Designing an antibody against a Lachnospiraceae nucleotidyl transferase domain protein

The target is a polymerase nucleotidyl transferase domain-containing protein from Lachnospiraceae.

Target sequence: MDKKLVLRRFADDVINLLGTSLVKIILYGSYARGDFHENSDMDVMILTSLDDDGIRKIENSVYDIASDYELSENVHISVSIKNIDHFNYWLGALPYYDNVEKEGIVLVG

Starting antibody Fv, numbered sequentially along each chain: VH: QVQLQQSGAELVRPGTSVKISCKASGYTFSNLFIGWVKQRPGHGLEWIGDIEIGSGYTNYNEKFKGKATLTADTSSSTAYMQLSSLTSEDSAVYFCATVKPSNIYWGQGTTLTVSS VL: DIQMTQSSSSFSVSLGDRTTITCKASEDINNRVAWFQQKPGNAPRLLISGASTLATGVPSRFSGSGSGKDYTLSITSLQTEDVATYYCQQNYKFPFTFGGGTKLEIK

Predicted structure:
């Protein structure tokens, strides 16, 4: 299956799981920059209004969705789930979030 | 509340490497950033870098690139710092700390002595 | 790198008095300042975050203020347990940096 289509379906599954708590989904890393190789992970950041406790409750369900696409489509999706206020607080301060902002492609939001 | 427990003091020879651990306990998860700080008499406190436990994503102070290597083990909620090519300048107390806007917790410190 | 300057390396202060410790950043850091207390042989302990927010369990005699480049830690009614070294830290821009420290002593 085309990696773009897999990523779209993954995003739709996350929309269904998180509902109104979903703020953004961002593709970043080598796939966003265009310098990936065949075995590179597709790095995806999910920004949510959920706090740490809320994230803990749903994170395994998100990882299971990503794992299902790995098993069925041989597409490696590396997922990071962040609270939106945490992301905004550290944007400008931590290079990790600056790189996501600079190179990221918004899939949802 | 997070608690950070560091590995014990180290006495090592120049030119060797050492790996210091920092285990997070309490309410921890994959989004926890752990920072590393060096303290020597007369040199104050220096931020070495930090790592997110779950992703392994690292931010290095340029001053410590090549000296320090940060890794993490998500299953044990443990961050590691390896210091390589040790010299007497690396003798210090090393702390780990949470990277948060508030509720910042520190490990107890690990004393490293590099002696010939 | 953002430099954090604590102009005084030490103060001698009487018990019960008020004292202030200042910290100047080399650029505007938008209140992204923490203050830490460190006693010999111990790890630093958070006192103030975000320039003015008192950390849980810290006595109300500690307070923080400031904006832009200029920040202050205030200690009212000084107690014997307040003898320590105090550090400011910015978390506005990587790498995070500390002031040189201010040692507080009893007269």
């Amino acid at each position: 299956m085309d990696k773009k289509l897999v990523l779209r379906r993954f995003a739709d599954d996350v929309i269904n799981l998180l509902g109104t708590s979903l703020v953004k989904i961002i593709l970043y890393g080598s796939y966003a920059r265009g310098d990936f190789h065949e075995n590179s992970d597709m790095d995806v950041m999910i920004l949510t209004s959920l706090d740490d406790d809320g994230i803990r409750k749903i994170e395994n369900s998100v990882y299971d969705i990503a794992s299902d696409y790995e098993l069925s489509e041989n597409v490696h999706i590396s997922v990071s789930i962040k609270n939106i206020d945490h992301f905004n607080y550290w944007l400008g301060a931590l290079p990790y979030y600056d790189n996501v902002e600079k190179e990221g492609i918004v899939l949802v939001g | 509340q997070v608690q950070l427990q560091q590995s014990g003091a180290e006495l090592v020879r120049p030119g060797t490497s050492v790996k210091i651990s920092c285990k997070a306990s309490g309410y921890t998860f994959s989004n926890l950033f752990i920072g590393w700080v060096k303290q020597r008499p007369g040199h104050g406190l220096e931020w070495i870098g930090d790592i997110e436990i779950g992703s392994g994503y690292t931010n290095y102070n340029e001053k410590f690139k090549g000296k320090a290597t940060l890794t993490a083990d998500t299953s044990s909620s443990t961050a590691y710092m390896q210091l390589s090519s040790l010299t007497s300048e690396d003798s210090a107390v090393y702390f780990c700390a949470t990277v948060k806007p508030s509720n910042i917790y520190w490990g107890q410190g690990t004393t490293l002595t590099v002696s010939s | 790198d953002i430099q954090m300057t604590q102009s005084s390396s030490s103060f001698s202060v009487s018990l019960g008095d008020r004292t202030t410790i200042t910290c100047k950043a080399s650029e505007d850091i938008n209140n992204r300042v923490a203050w830490f207390q460190q006693k010999p042989g111990n790890a630093p302990r958070l006192l103030i975050s975000g320039a003015s927010t008192l950390a849980t369990g810290v006595p109300s005699r500690f307070s923080g203020s400031g904006s832009g480049k200029d920040y202050t830690l205030s200690i009212t009614s000084l107690q014997t347990e307040d003898v320590a070294t105090y550090y400011c830290q910015q978390n506005y821009k990587f790498p995070f940096t500390f002031g040189g420290g201010t040692k507080l002593e009893i007269k």

All structures and binding effects described here are computed predictions, not measurements.

How does a mutant with glutamate in place of heavy-chain Tyr57 and leucine in place of heavy-chain Pro101 stack up against the starting design?

Result: Far behind it in predicted binding. In CDR-H2, Tyr57 rests against target Tyr96 and hydrogen-bonds to Asn99, whereas glutamate finds no lasting partner. In CDR-H3, proline sits against target Tyr89 and Trp90, whereas leucine only grazes Asp85. The antibody shifts and loses CDR-H1 contacts too. Either loss of aromatic packing could be responsible.

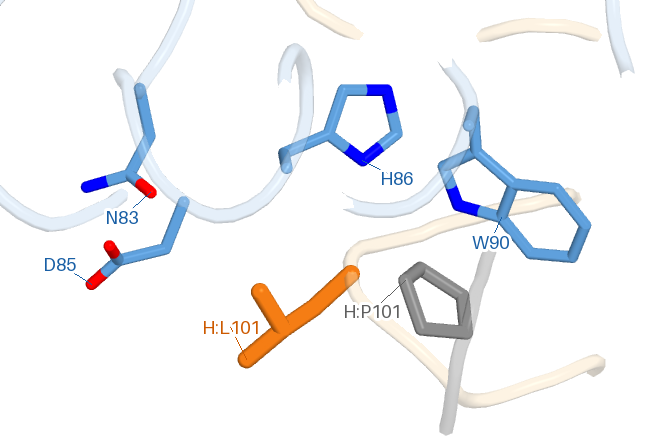
Leucine (orange) in place of heavy-chain Pro101 (gray), with the old binder overlaid on the new pose and target Asp85, His86 and Trp90 in blue. Throughout, dashed lines are the polar contacts of just the one model drawn; the text follows the consensus of the predictions, so the two can differ.

How would valine in place of heavy-chain Phe29 and leucine in place of light-chain Lys93 change engagement with the target?

Result: They greatly weaken predicted engagement. Valine still meets target Asp52, and leucine, like lysine, only skims target Gly92 and Ala93. Light-chain Arg32 loses a hydrogen bond to target Tyr89, but the contacts do not explain so large a drop.

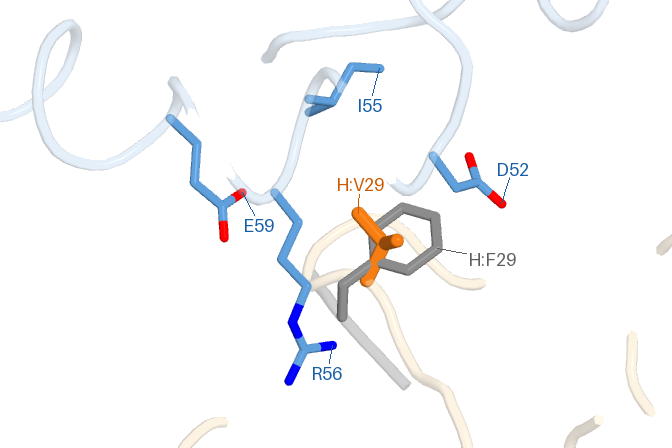
Valine in place of heavy-chain Phe29, near target Asp52, Ile55, Arg56 and Glu59.

Should we expect isoleucine in place of heavy-chain Asn59 to leave binding intact, or change it?

Result: Change it, much for the worse in the prediction. Isoleucine keeps this CDR-H2 position against target Pro95 but cannot make asparagine's hydrogen bond to the backbone of target Tyr96. Hydrogen bonds to target Asp53, Lys82 and Tyr89 also disappear, suggesting that the branched side chain disturbs the wider fit.

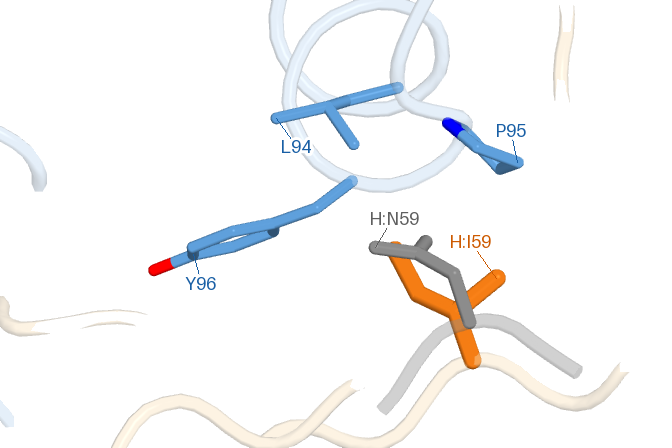
Isoleucine in place of heavy-chain Asn59, near target Leu94, Pro95 and Tyr96.

Is binding increased, decreased or unchanged with asparagine in place of heavy-chain Asp50 and serine in place of light-chain Phe96?

Result: Predicted binding is sharply decreased, and the antibody cannot be placed reliably, so its new contacts are unknown. Asp50 hardly reaches target Leu94, while Phe96 in CDR-L3 nestles against target Trp90, Ala93 and Leu94. Losing that hydrophobic ring is a plausible cause, though neither replacement is tested alone.

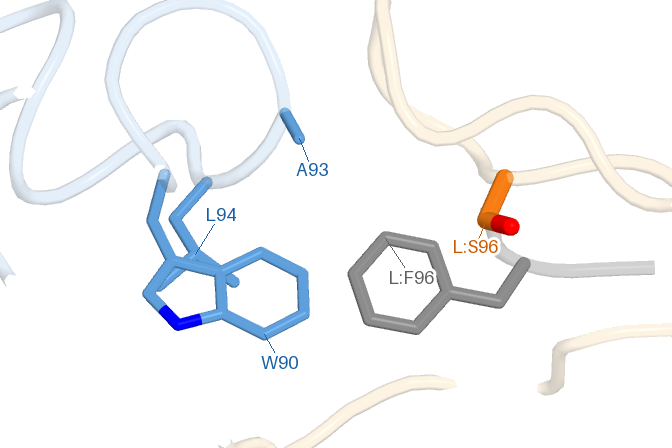
Serine in place of light-chain Phe96, with target Trp90, Ala93 and Leu94.

Could serine in place of heavy-chain Gly54 and tyrosine in place of light-chain Phe94 give a tighter hold?

Result: Yes, a tighter predicted hold, and both replacements are carried forward. Position 54 has no stable target contact before or after. In CDR-L3, tyrosine keeps the backbone hydrogen bond to target Ala93 and the packing against Pro95, and adds target Leu94, which heavy-chain Phe33 releases. The ring may cover this nonpolar loop better, but serine could also contribute.

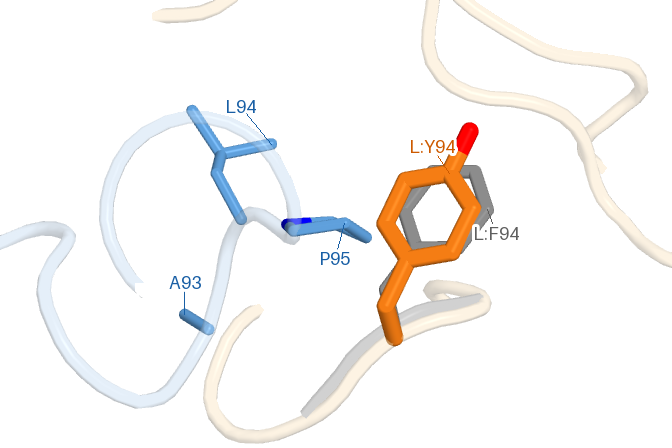
Tyrosine in place of light-chain Phe94, near target Ala93, Leu94 and Pro95.

How does a mutant with serine in place of heavy-chain Leu32 and isoleucine in place of heavy-chain Val99 compare with the best design so far?

Result: Ahead of it in predicted binding, so both replacements stay. Isoleucine keeps valine's contact with target Trp90 and reaches Leu94, plausibly filling hydrophobic space. Serine brushes target Lys82, where leucine had no lasting contact. Heavy-chain Asn31 gains contacts with target Glu59 and Ile81 and now bonds to Lys82 through its backbone. Heavy-chain Phe29 leaves target Asp52, and heavy-chain Asn59 loses its bond to target Tyr96, which therefore seems dispensable. The credit belongs to the pair.

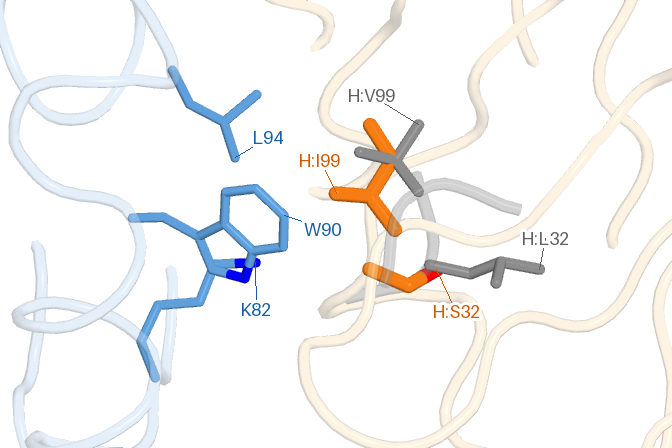
Isoleucine in place of heavy-chain Val99 and serine in place of heavy-chain Leu32, near target Lys82, Trp90 and Leu94.

How would serine in place of heavy-chain Thr28 change engagement with the target?

Result: It strengthens predicted engagement and is kept. This CDR-H1 residue trades a hydrogen bond to target Asp52 and packing against Arg56 for a hydrogen bond to target Glu59, which heavy-chain Ser30 gives up. Heavy-chain Phe33, Glu52 and Tyr57 gain contacts with target His86, Tyr96 and Asn99, respectively. Removing threonine's branch beside the backbone may let the loops settle better.

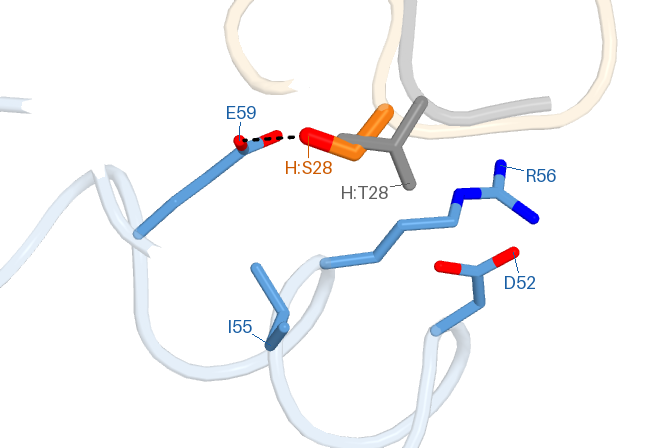
Serine in place of heavy-chain Thr28, near target Asp52, Arg56 and Glu59.

Should we expect asparagine in place of light-chain Gly50 to leave binding intact, or change it?

Result: Leave it intact, according to the prediction. Both residues only brush target Tyr89 from CDR-L2, so the added amide seems to find little to do. It is not adopted.

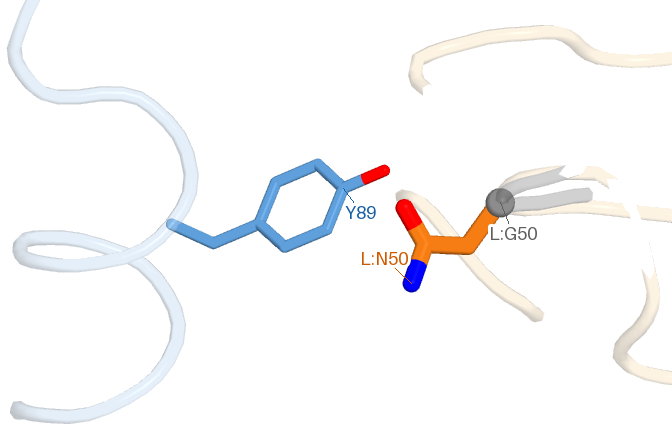
Asparagine in place of light-chain Gly50, near target Tyr89.

Is it true that lysine in place of heavy-chain Ser28 would leave binding unaffected?

Result: No, predicted binding drops. Lysine lies against target Glu59 and forms a salt bridge where serine made a hydrogen bond. However, heavy-chain Gly26, Phe33 and Glu52 lose contacts with target Arg56, His86 and Tyr96, respectively. Accommodating the long side chain may cost more than the charge pair returns.

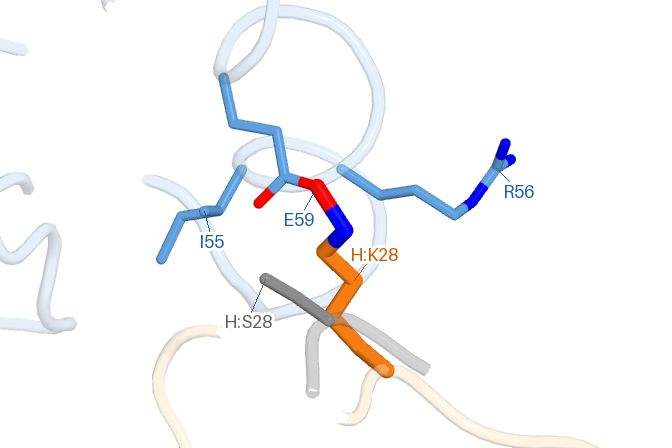
Lysine in place of heavy-chain Ser28, near target Ile55, Arg56 and Glu59.

Is binding increased, decreased or unchanged with methionine in place of heavy-chain Ile99 and threonine in place of light-chain Arg32?

Result: Greatly decreased, as computed. Arg32 in CDR-L1 lies along target Tyr89 and hydrogen-bonds to its backbone and side chain, while the shorter threonine scarcely reaches it. Methionine keeps target Leu94 but exchanges packing against Trp90 for a backbone hydrogen bond. Contacts with target His86 and Asn99 also go. Poorer coverage of the target's Tyr89 and Trp90 probably matters, through either replacement or both.

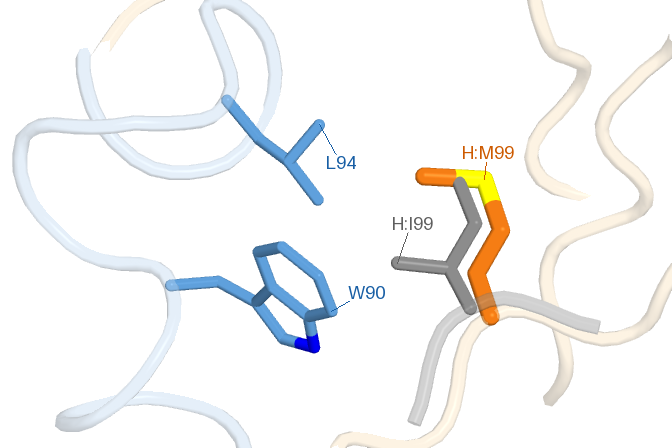
Methionine in place of heavy-chain Ile99, near target Trp90 and Leu94.

Could threonine in place of heavy-chain Asp50 and serine in place of heavy-chain Tyr57 give a tighter hold?

Result: No, the predicted hold stays similar, and neither is kept. Threonine gives up only a marginal contact with target Leu94. Serine loses target Asn99 but still meets Tyr96, so a ring at position 57 appears unnecessary in this pairing.

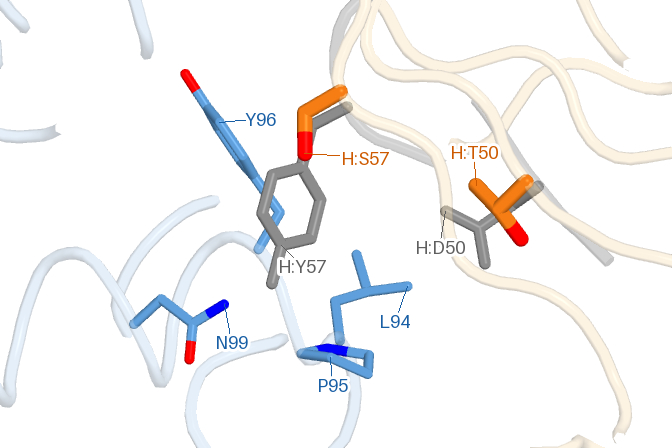
Serine in place of heavy-chain Tyr57 and threonine in place of heavy-chain Asp50, near target Leu94, Tyr96 and Asn99.

How does a mutant with histidine in place of heavy-chain Ser28 and glycine in place of heavy-chain Asn31 stack up against the best design so far?

Result: Roughly level in predicted binding, and it is set aside. Histidine keeps the hydrogen bond to target Glu59, adds another to Asp52, and spreads across Ile55 and Arg56 on the same helix. Glycine retains the backbone bond to target Lys82 but loses asparagine's bonds to Glu59, Tyr63 and Ile81. Gains and losses may cancel.

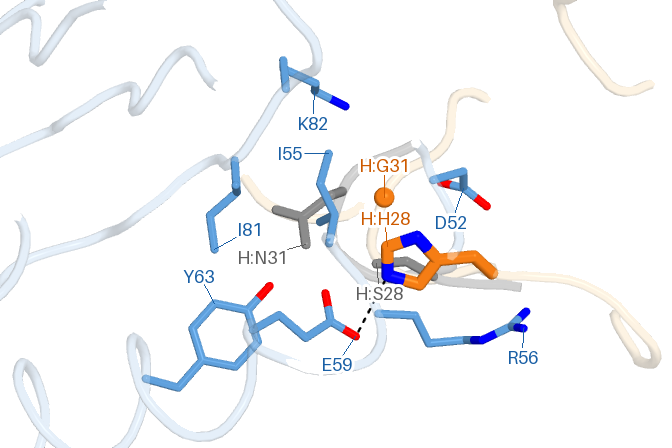
Histidine in place of heavy-chain Ser28 and glycine in place of heavy-chain Asn31, near target Asp52, Glu59, Tyr63, Ile81 and Lys82.

How would glycine in place of both heavy-chain Ser28 and light-chain Tyr92 change engagement with the target?

Result: Predicted engagement is essentially unchanged, and neither glycine is kept. Position 28 loses its bond to target Glu59 and just grazes Arg56, position 92 remains at the fringe of target Gly92 and Ala93, and heavy-chain Pro101 gains target His86. This suggests that serine's earlier benefit need not come from its hydrogen bond.

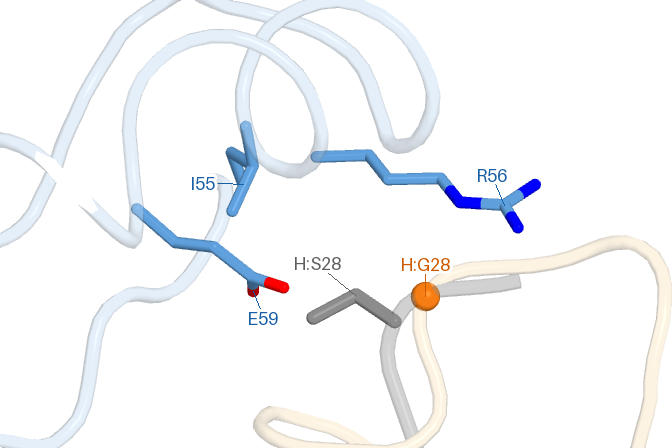
Glycine in place of heavy-chain Ser28, near target Ile55, Arg56 and Glu59.

Should we expect valine in place of heavy-chain Glu52 to leave binding intact, or change it?

Result: Change it, with a large predicted loss. This CDR-H2 glutamate forms a salt bridge with target Lys82, hydrogen-bonds to Tyr96 and presses against both. Valine can make neither polar interaction, which probably explains why the antibody docks differently, with valine against target Leu17 and Ile58.

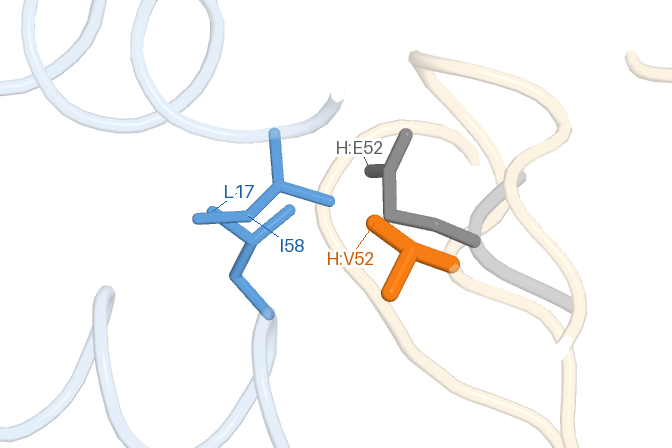
Valine in place of heavy-chain Glu52, near target Leu17 and Ile58, with the old binder overlaid on the new pose.

Is it true that tyrosine in place of heavy-chain Asn31 would leave binding unaffected?

Result: No, modelled binding drops. Tyrosine lies against target Glu59, Ser80 and Ile81 and keeps the backbone bond to Lys82, but asparagine's side-chain hydrogen bonds vanish. Heavy-chain Phe33 and Ile99 also lose target His86. Since glycine is tolerated here alongside heavy-chain His28, bulk may matter as well as the missing bonds.

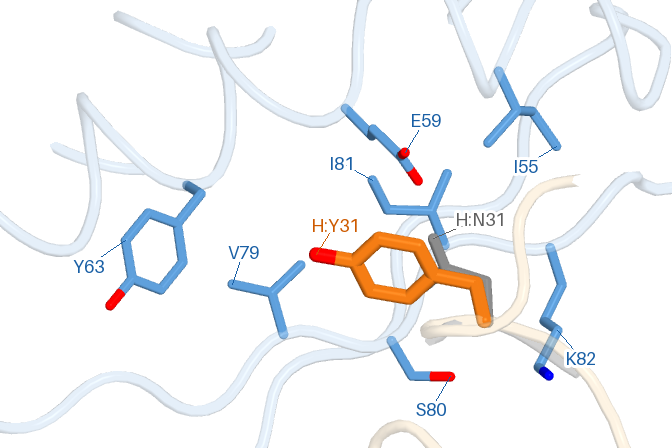
Tyrosine in place of heavy-chain Asn31, near target Glu59, Tyr63, Ser80, Ile81 and Lys82.

Is binding increased, decreased or unchanged with leucine in place of heavy-chain Phe33 and phenylalanine in place of heavy-chain Tyr57?

Result: About unchanged in the prediction, so neither is adopted. Leucine keeps target Tyr96 and Tyr97 but loses His86 and Leu94, as does heavy-chain Ile99. Phenylalanine keeps target Tyr96 and Asn99 and adds Pro95. New heavy-chain contacts with target Tyr28, Tyr63 and Val79 may help offset the losses.

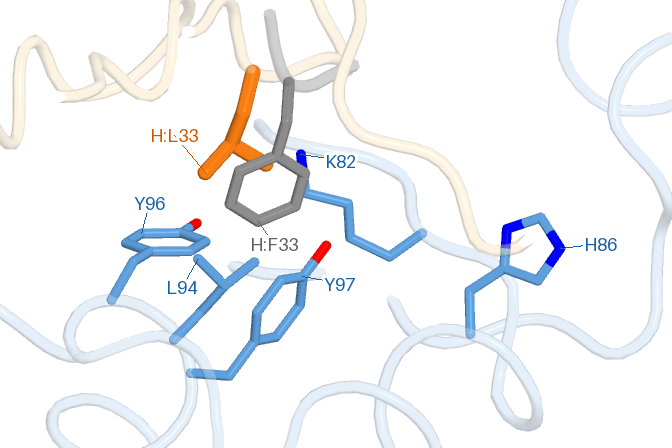
Leucine in place of heavy-chain Phe33, near target His86, Leu94, Tyr96 and Tyr97.

Could aspartate in place of heavy-chain Glu52 give a tighter hold?

Result: No, the predicted hold is much looser. Aspartate preserves the salt bridge with target Lys82 and still touches Tyr96, but loses the packing against the lysine and the hydrogen bond to the tyrosine. Contacts with target His86 and Asn99 disappear, despite new ones with Arg56 and Tyr96. Charge alone seems insufficient without glutamate's reach.

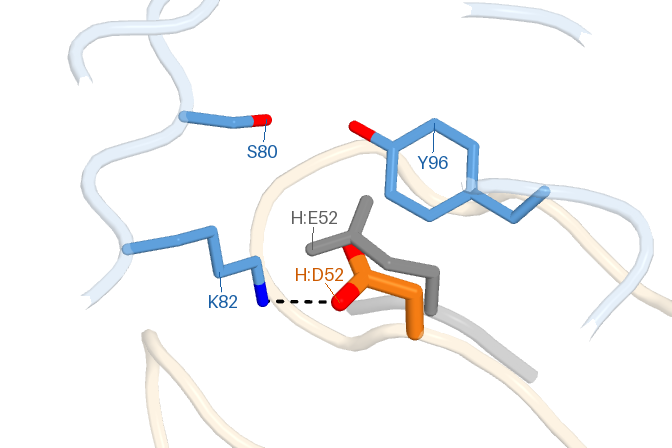
Aspartate in place of heavy-chain Glu52, near target Ser80, Lys82 and Tyr96.

The best design overall has serine in place of heavy-chain Thr28, Leu32 and Gly54, isoleucine in place of heavy-chain Val99, and tyrosine in place of light-chain Phe94. It is predicted to bind far better than the start, with a confidently modelled interface.

Final sequence: VH: QVQLQQSGAELVRPGTSVKISCKASGYSFSNSFIGWVKQRPGHGLEWIGDIEISSGYTNYNEKFKGKATLTADTSSSTAYMQLSSLTSEDSAVYFCATIKPSNIYWGQGTTLTVSS VL: DIQMTQSSSSFSVSLGDRTTITCKASEDINNRVAWFQQKPGNAPRLLISGASTLATGVPSRFSGSGSGKDYTLSITSLQTEDVATYYCQQNYKYPFTFGGGTKLEIK

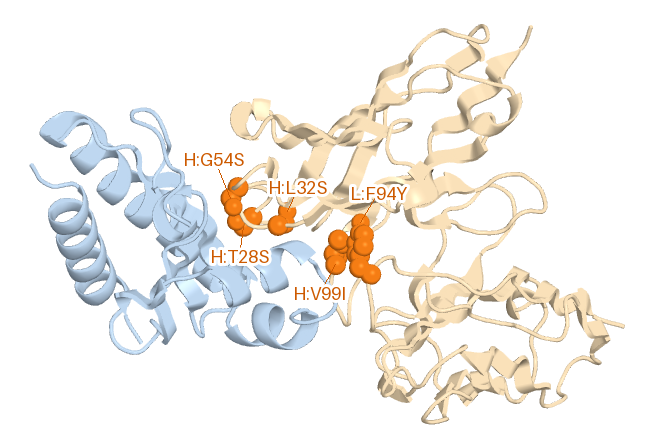
The whole final complex, with the target pale blue, the binder pale orange and side chains that differ from the start as orange spheres.

The predictions favor a binder that covers the target's aromatic and nonpolar stretch from Tyr89 to Tyr97. Heavy-chain Phe33, Ile99 and Pro101 and light-chain Tyr94 and Phe96 supply hydrophobic surfaces, while the long, polar light-chain Arg32 holds target Tyr89. These positions are only changed in pairs, so their individual importance is less certain.

Single replacements give clearer guidance on the heavy chain. The predictions favor glutamate at 52 to reach target Lys82 and Tyr96, asparagine at 31 to bond with target Glu59, Tyr63 and Ile81, asparagine at 59 beside target Pro95, and serine over threonine or lysine at 28. Heavy-chain 57 and light-chain 50 and 92 appear more forgiving. The predictions argue against shortening heavy-chain Glu52 or making it nonpolar, putting a bulky ring at heavy-chain 31 or isoleucine at heavy-chain 59, and uncovering target Tyr89 and Trp90.